# Antibody Fv edits against an Asp23/Gls24 family protein

Target sequence: MAGELLQLARAASRAALAVEGVAALGTGRFAEAATYEGGEKVTGVVVKDGEVEVHVILSYPLPKPVPQIAGEVAERVSSDTGGRRATVVVEDLEVER

Starting Fv: VH: EVQLVESGGGLVQPKGSLKLSCAASGFTFSDYIMNWVRQAPGKGLEWVARIRSKRNDYVTYYADSVKDRFTISRDDSQSMLYLQMNNLKTEDTAMYYCVRKNYDYWGQGTSVTVSS VL: DIQMTQSPASLSASVGETVTITCRASGNIYNGLAWFQQKQGKSPQLLVYNANTLADGVPSRFSGSGSGTQYSLKINSLQPEDFGSYYCQHKRNVDTTFGGGTKLEIK

The predicted pose of the binder on its target:
């Protein structure tokens, strides 16, 4: 069975990608934003003591203001990770195809 | 030139299974988020499922009404979208549409009838 | 959960009239609203996206407007080909919701 850490990271990743305006998860400046467990990797999620940090790349043009997107990501991530506090890092914008 | 062509619909008994297919052409299928949307006879439109591209690990999403019974999947090498429908119920009777991410292109639909 | 209330459910009008269909969202959707036309026996077709941008090939007699929680589709000078059903859709999140639809019939 998958460990609790990997399950949380996957739940957070999926929650962030459900928000309109999120194009992808980011890797961090030095590829440090990820969760590792049992040979598995979840990009863009850092699980901390009681908290989850998610790194996002947003779509341009933005469908809604950045603070709104970030707030919705935080809300969904928190809801899907058992109520953990969620921190959202907006890394970049990229042009929507 | 964008084309989406659904197939695999038919008549099925309750608790049965059916797998729908959608053949895509005219665009780089592997780059696109894809959806299934359904419409019960004489009713409105209902979103069913979404699958993201390989870049986002093919993450999937489902409407509450179909969760744990339906599975969306894709084969990027063949430009195919799929919907596996298990434990079917009469309320799943609908026209099923394959839809591209921004809802700008819809297939013609394939009809599913679940009859006791 | 954003719920969409579309009105009216049905509408009778004559060729040449101007009609307006409305959608109300239960929360702010930041112009993430689309309008679709569905003719009998056909799949839906996108008319308007981002509240007020016409999709390619859509006649200029169609226009979308609104902001926040209230949005409208206006059809000026109705043509015979405009009769059918119309749906709004919010695209705020993956759990998108369609309005209940408006059937536009010839008077």
């Amino acid at each position: 069975m998958a460990g609790e850490l990997l399950q949380l990271a996957r739940a957070a990743s999926r929650a962030a990608l459900a928000v309109e305006g999120v194009a992808a998860l980011g890797t961090g400046r030095f590829a440090e934003a990820a969760t590792y467990e049992g040979g598995e990797k979840v990009t863009g999620v850092v699980v901390k003591d009681g908290e989850v940090e998610v790194h996002v790349i947003l779509s341009y043009p933005l469908p809604k203001p950045v603070p709104q997107i970030a707030g919705e990501v935080a809300e969904r991530v928190s809801s899907d990770t058992g109520g953990r506090r969620a921190t959202v890092v907006v890394e970049d914008l990229e042009v929507e195809r | 030139e964008v084309q989406l062509v659904e197939s695999g619909g038919g008549l099925v008994q309750p608790k049965g299974s059916l797998k729908l297919s959608c053949a895509a052409s005219g665009f780089t299928f592997s780059d696109y988020i894809m959806n299934w949307v359904r419409q019960a006879p004489g009713k409105g439109l209902e979103w069913v499922a979404r699958i993201r591209s390989k870049r986002n690990d093919y993450v999937t999403y489902y409407a509450d009404s179909v969760k744990d019974r339906f599975t969306i999947s894709r084969d990027d090498s063949q430009s195919m979208l799929y919907l596996q429908m298990n434990n079917l119920k009469t309320e799943d009777t609908a026209m099923y549409y394959c839809v591209r991410k921004n809802y700008d292109y819809w297939g013609q639909g394939t009809s599913v009838t679940v009859s006791s | 959960d954003i719920q969409m209330t579309q009105s009216p459910a049905s509408l009778s009008a004559s060729v040449g009239e101007t009609v307006t269909i409305t959608c109300r969202a239960s929360g702010n959707i930041y112009n993430g609203l689309a309008w679709f036309q569905q003719k009998q026996g056909k799949s839906p077709q996108l008319l308007v996206y981002n509240a007020n941008t016409l999709a390619d090939g859509v006649p200029s007699r169609f226009s979308g407007s609104g902001s926040g929680t209230q949005y409208s589709l206006k059809i000026n000078s109705l043509q015979p080909e405009d009769f059918g059903s119309y749906y709004c859709q919010h695209k705020r999140n993956v759990d998108t919701t369609f309005g209940g639809g408006t059937k536009l019939e010839i008077k």

The target is an Asp23/Gls24 family envelope stress response protein from Rubrobacteraceae, possibly a single domain of it. The site spans Arg14 to Ala24, a helical face carrying Gln68, Glu72 and Arg76, and the C-terminal Glu94, Glu96 and Arg97.

H: and L: mark the antibody's heavy and light chains, each numbered sequentially; unprefixed residues are the target's. All structures and binding changes here come from computation, not experiment. Each mutant is compared with the baseline, the best design so far.

## H:K101R

H:Lys101, in CDR-H3, forms a salt bridge with Glu96. The mutant scores level with the baseline and is set aside. Arginine keeps the bridge and reaches the Arg97 backbone, but the extra contact brings no evident gain.

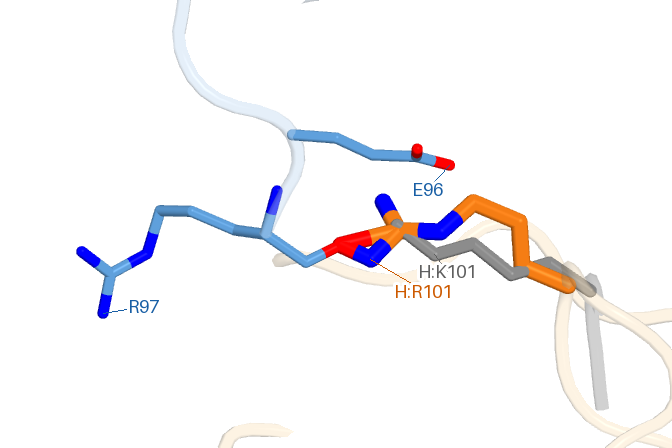
H:K101R beside Glu96 and Arg97, with the old side chain gray, the new one orange and target residues blue. The close-ups each come from a single predicted structure, whose polar contacts are dashed; the discussion ignores those that don't recur across predictions.

## H:R52P and H:N56R

In CDR-H2, H:Arg52 hydrogen-bonds to the backbone of Leu17, Val22 and Ala23, and H:Asn56 to that of Ala23. Both lean on Leu17. The mutant is expected to be a far weaker binder. It cannot be docked reliably. Proline cannot donate arginine's hydrogen bonds, though either edit could be responsible.

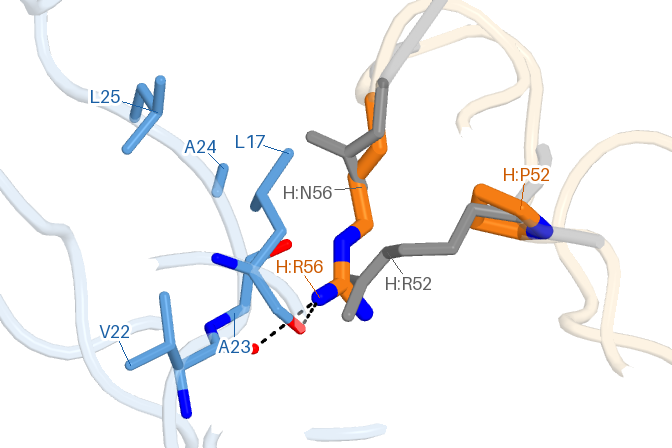
H:R52P and H:N56R with Leu17, Val22, Ala23 and Ala24.

## H:S53R and L:R92K

H:Ser53, in CDR-H2, has no lasting target contact. L:Arg92, in CDR-L3, bonds through its backbone to Glu20 and Lys64 and pairs with Glu72, but lies near Lys64's positive charge. The pair is predicted to improve binding and becomes the baseline.

H:Arg53 bridges to Glu94, H:Arg52 gains Glu96, and CDR-H1 settles against Glu96 and Arg97. L:Lys92 keeps the backbone bonds while losing both the Glu72 bridge and the closeness to Lys64's charge. Better charge matching is plausible on either side.

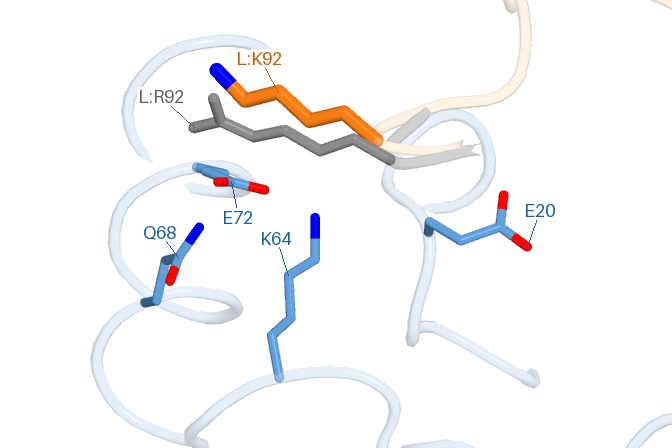
L:R92K with Glu20, Lys64, Gln68 and Glu72.

## L:N93L and L:V94L

In CDR-L3, L:Asn93 only brushes Ala18 to Glu20 and Arg76, while L:Val94 rests on Ala18 and shares a backbone hydrogen bond with it. This mutant scores far below the baseline. Its placement is uncertain; the leucines may disturb the close backbone approach.

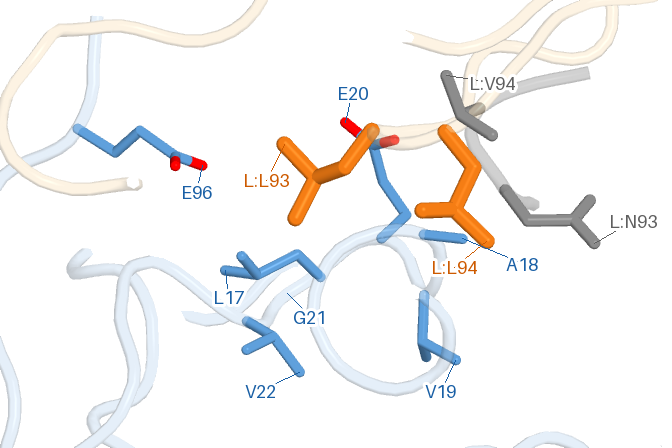
L:N93L and L:V94L, overlaid on the earlier design's pose, with Leu17 through Val22.

## H:D31Q and H:K101R

H:Asp31, in CDR-H1, pairs with Arg97, and H:Lys101 now bridges Glu20 and Glu96. Predicted binding is essentially unchanged, so the baseline stays. H:Gln31 only grazes Arg97, H:Arg101 keeps its bridges, and H:Arg53 gains Glu96. The lost pairing is perhaps minor, or offset by the gains.

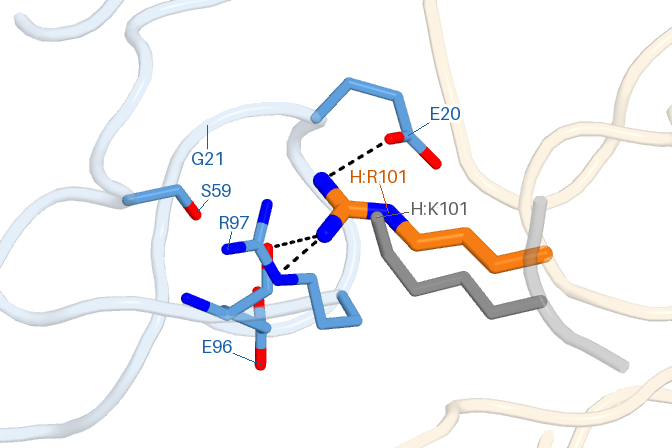
H:K101R with Glu20, Glu96 and Arg97.

## L:D95P

L:Asp95, in CDR-L3, forms a salt bridge with Arg76. The edit is computed to be favorable and is carried forward. Proline makes little contact with Arg76, but the L:Val94 backbone now hydrogen-bonds to it and L:Lys92 pairs with Glu72, while H:Arg50 loses Glu20. Proline restricts backbone motion, so it may hold the loop in a shape worth more than the lost bridges.

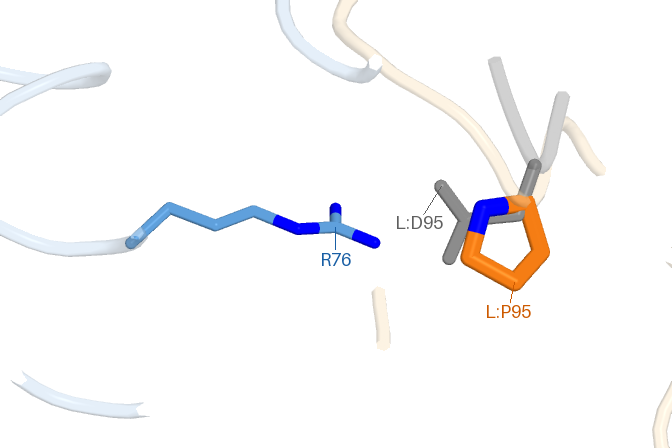
L:D95P beside Arg76.

## H:K101R with L:Pro95 in place

H:Lys101 still bridges Glu20 and Glu96. Arginine again scores about the same and is not kept. It retains the Glu20 bridge and bonds to the Glu96 and Arg97 backbone, while H:Arg53 picks up Glu96 and H:Ile33 loses it. Contacts seem mostly to be redistributed.

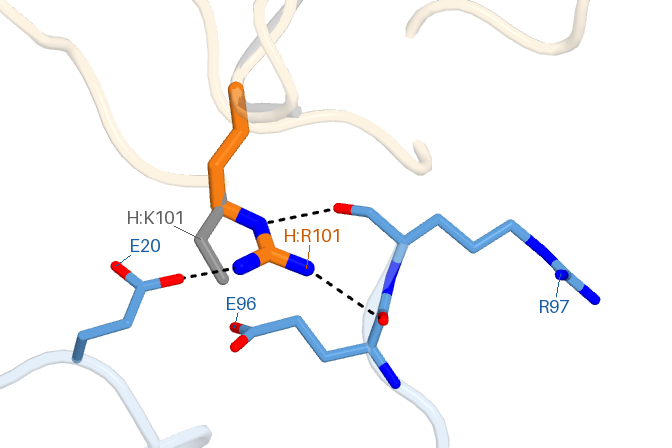
H:K101R near Glu20, Glu96 and Arg97.

## H:K101H

The same lysine, between Glu20 and Glu96, becomes histidine. The edit is computed to be neutral, leaving the baseline in place. Histidine hydrogen-bonds to Glu20 and lies against Arg97 without salt bridges, suggesting that a full positive charge is optional here.

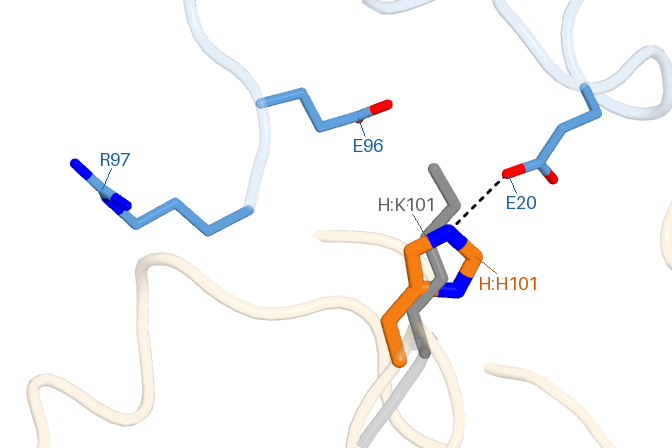
H:K101H with Glu20, Glu96 and Arg97.

## H:V59L and H:K101R

H:Val59, in CDR-H2, rests against Arg14, and H:Lys101 pairs with Glu20 and Glu96. The mutant is a better predicted binder, and both edits join the baseline.

H:Leu59 touches Leu17 as well as Arg14, and H:Arg101 adds a bond to the Glu96 backbone. H:Arg50 regains Glu20, and H:Arg53 reaches Ala23 and Glu96. Since H:K101R alone is neutral on the same baseline, the longer hydrophobic side chain probably matters, alone or together with the arginine.

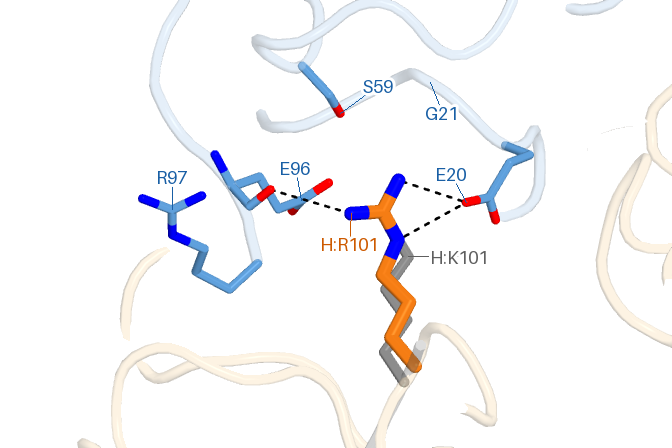
H:K101R among Glu20, Gly21, Ser59, Glu96 and Arg97.

## H:R53S and H:R101K

Both edits restore starting residues. H:Arg53 bridges Glu94 and Glu96 and bonds to the Ala23 backbone; H:Arg101 bridges Glu20 and Glu96. The reversal is predicted to impair binding severely. Serine makes no stable contact, lysine keeps only Glu96, and H:Arg50 and H:Arg52 lose their bridges. Given the earlier tolerance at H:101, losing H:Arg53 is the likelier cause.

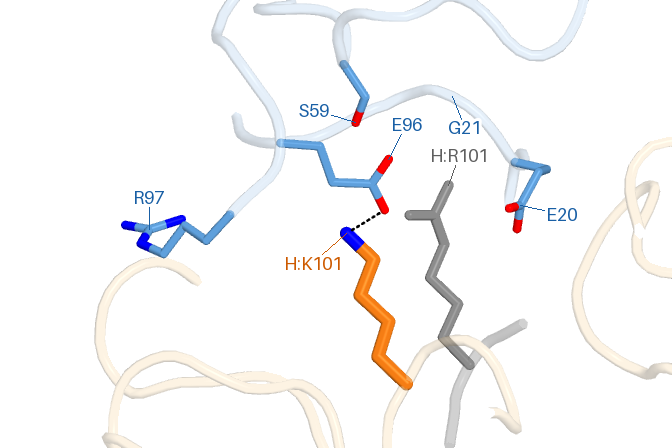
H:R101K with Glu20, Glu96 and Arg97.

## H:R52M and L:N93G

H:Arg52 bonds to the backbone of Leu17, Val22 and Ala23, lies against Leu17 and bridges Glu96. L:Asn93 skims the target. The mutant is a poorer predicted binder and is dropped. Methionine keeps only the Leu17 contact, H:Arg53 loses Glu96, and H:Leu59 loses Leu17. Glycine's contacts remain faint. The missing polar bonds probably count, though glycine could also loosen CDR-L3.

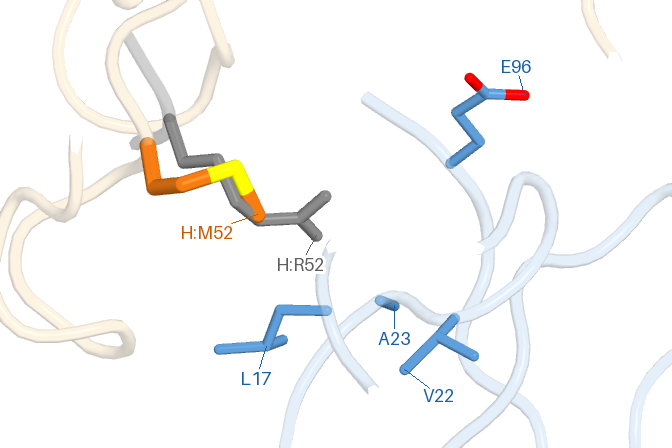
H:R52M with Leu17, Val22, Ala23 and Glu96.

## L:K91R and L:N93Y

In CDR-L3, L:Lys91 just reaches Glu20, and L:Asn93 lightly touches Ala18 to Glu20 and Arg76. The mutant scores on a par with the baseline and is not adopted. L:Tyr93 lies against Val19, L:Arg91 stays peripheral, and L:Lys92 trades Glu72 for Glu75. Bulk alone therefore seems acceptable at L:93.

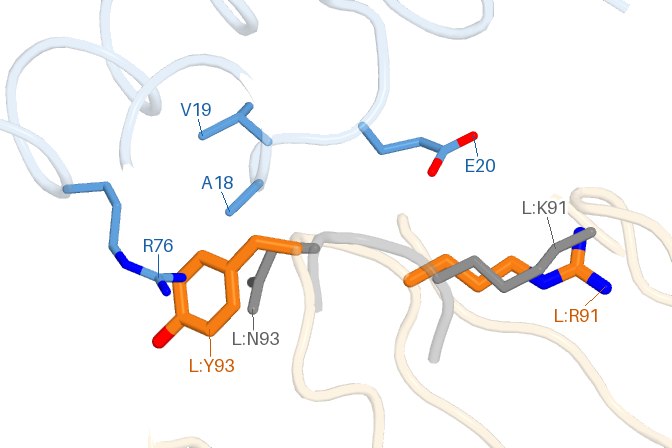
L:K91R and L:N93Y with Ala18, Val19, Glu20 and Arg76.

## H:R52G

This edit removes the side chain linking Leu17, Val22, Ala23 and Glu96. The mutant is expected to be a much weaker binder. Glycine has no persistent target contact, H:Arg50 loses Glu20, and H:Arg53 loses Glu96. As a single edit, it isolates H:Arg52, which appears both to grip the target and to position its neighbors.

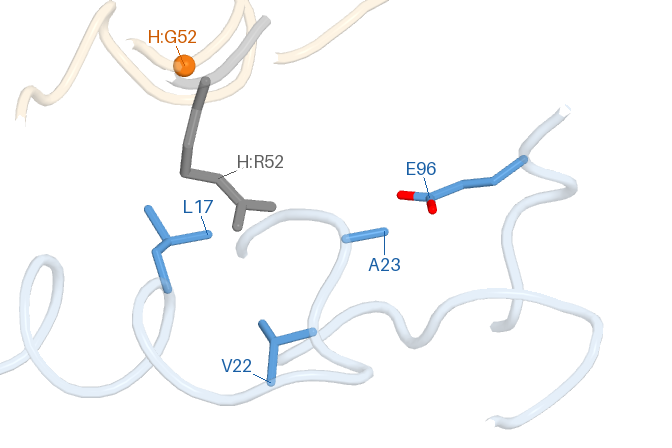
H:R52G with Leu17, Val22, Ala23 and Glu96.

## H:R50K

H:Arg50, in CDR-H2, pairs with Glu20. The mutant is a comparable predicted binder, and the baseline stands. The shorter lysine loses touch with the target, and L:Lys92 loses its Glu72 bridge. Both pairings come and go between designs and probably contribute little.

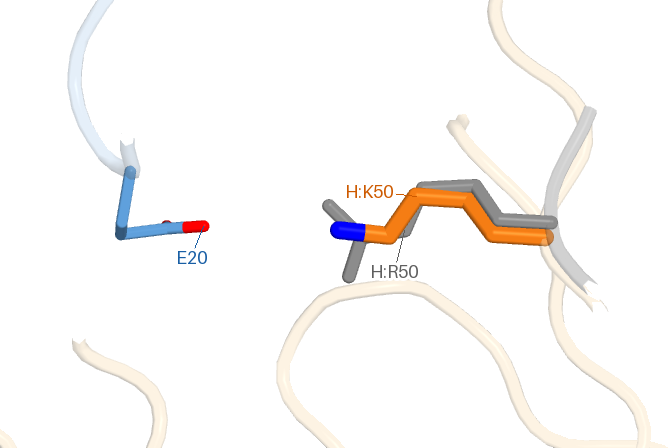
H:R50K beside Glu20.

## H:Y32F and H:R53N

H:Tyr32, in CDR-H1, lies against Arg97, and H:Arg53 engages Ala23, Glu94 and Glu96. The pair is computed to be strongly unfavorable. Phenylalanine scarcely meets Arg97, asparagine has no stable contact, and H:Arg52 and H:Arg101 lose their bridges to Glu96 and Glu20, respectively. Like serine, asparagine probably lacks the reach and charge for these glutamates, although H:Y32F may share the blame.

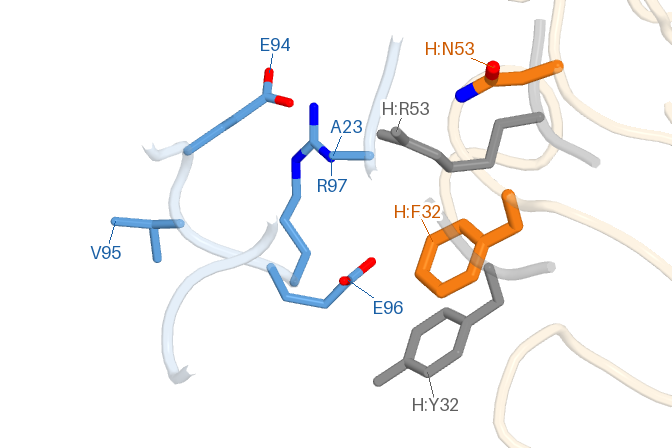
H:Y32F and H:R53N with Ala23 and Glu94 through Arg97.

## H:I33H

H:Ile33, in CDR-H1, sits against Glu96. The mutant scores well below the baseline, a large drop. No dependable pose emerges, so contacts cannot explain the loss; a polar ring may fit poorly where the branched aliphatic side chain sits.

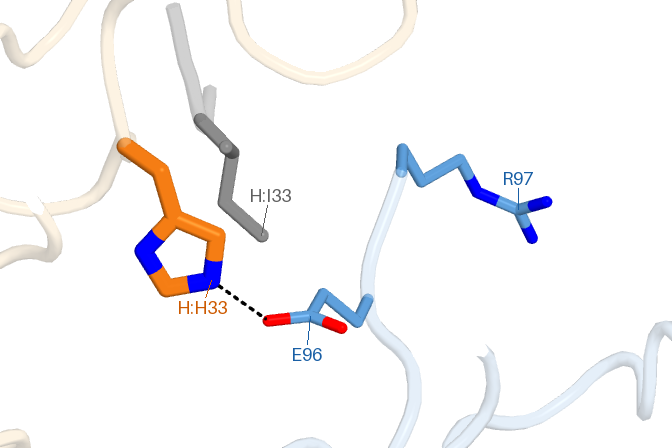
H:I33H with Glu96 and Arg97.

## The resulting design

The best design carries H:S53R, H:V59L, H:K101R, L:R92K and L:D95P. It is expected to be a far stronger binder than the start, and its interface is modelled with confidence.

Final Fv: VH: EVQLVESGGGLVQPKGSLKLSCAASGFTFSDYIMNWVRQAPGKGLEWVARIRRKRNDYLTYYADSVKDRFTISRDDSQSMLYLQMNNLKTEDTAMYYCVRRNYDYWGQGTSVTVSS VL: DIQMTQSPASLSASVGETVTITCRASGNIYNGLAWFQQKQGKSPQLLVYNANTLADGVPSRFSGSGSGTQYSLKINSLQPEDFGSYYCQHKKNVPTTFGGGTKLEIK

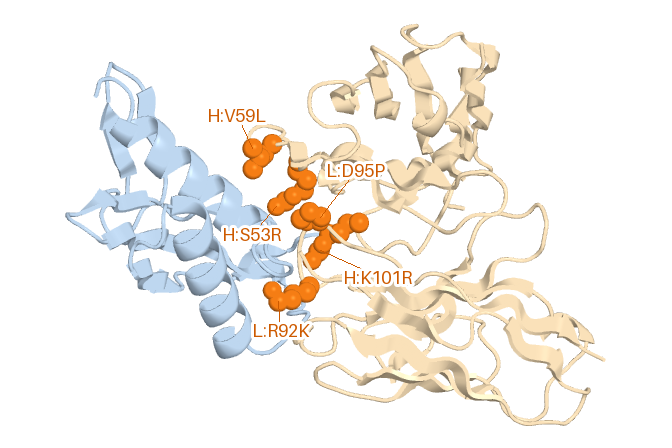
The final complex, with the target pale blue, the binder pale orange and side chains that differ from the start as orange spheres.

## What the target wants

The predictions favor an interface centered on CDR-H2. Arginine at H:52 suits the exposed backbone of Leu17, Val22 and Ala23, and arginines at H:53 and H:55 match the acidic patch of Glu94 and Glu96. Leucine at H:59 covers Arg14 and Leu17, beside the framework contacts of H:Thr60 and H:Tyr61, and isoleucine is preferred to histidine at H:33.

In CDR-L3, they favor proline at L:95, with L:Lys92 and L:Val94 preserving backbone bonds to Glu20 and Ala18. H:101 accepts lysine, arginine or histidine, and H:50 either basic residue.

Changes to avoid are replacing H:Arg52, placing short neutral residues at H:53, and putting leucines at L:93 and L:94 together. Salt bridges alone are a poor guide, since several are lost here at no predicted cost.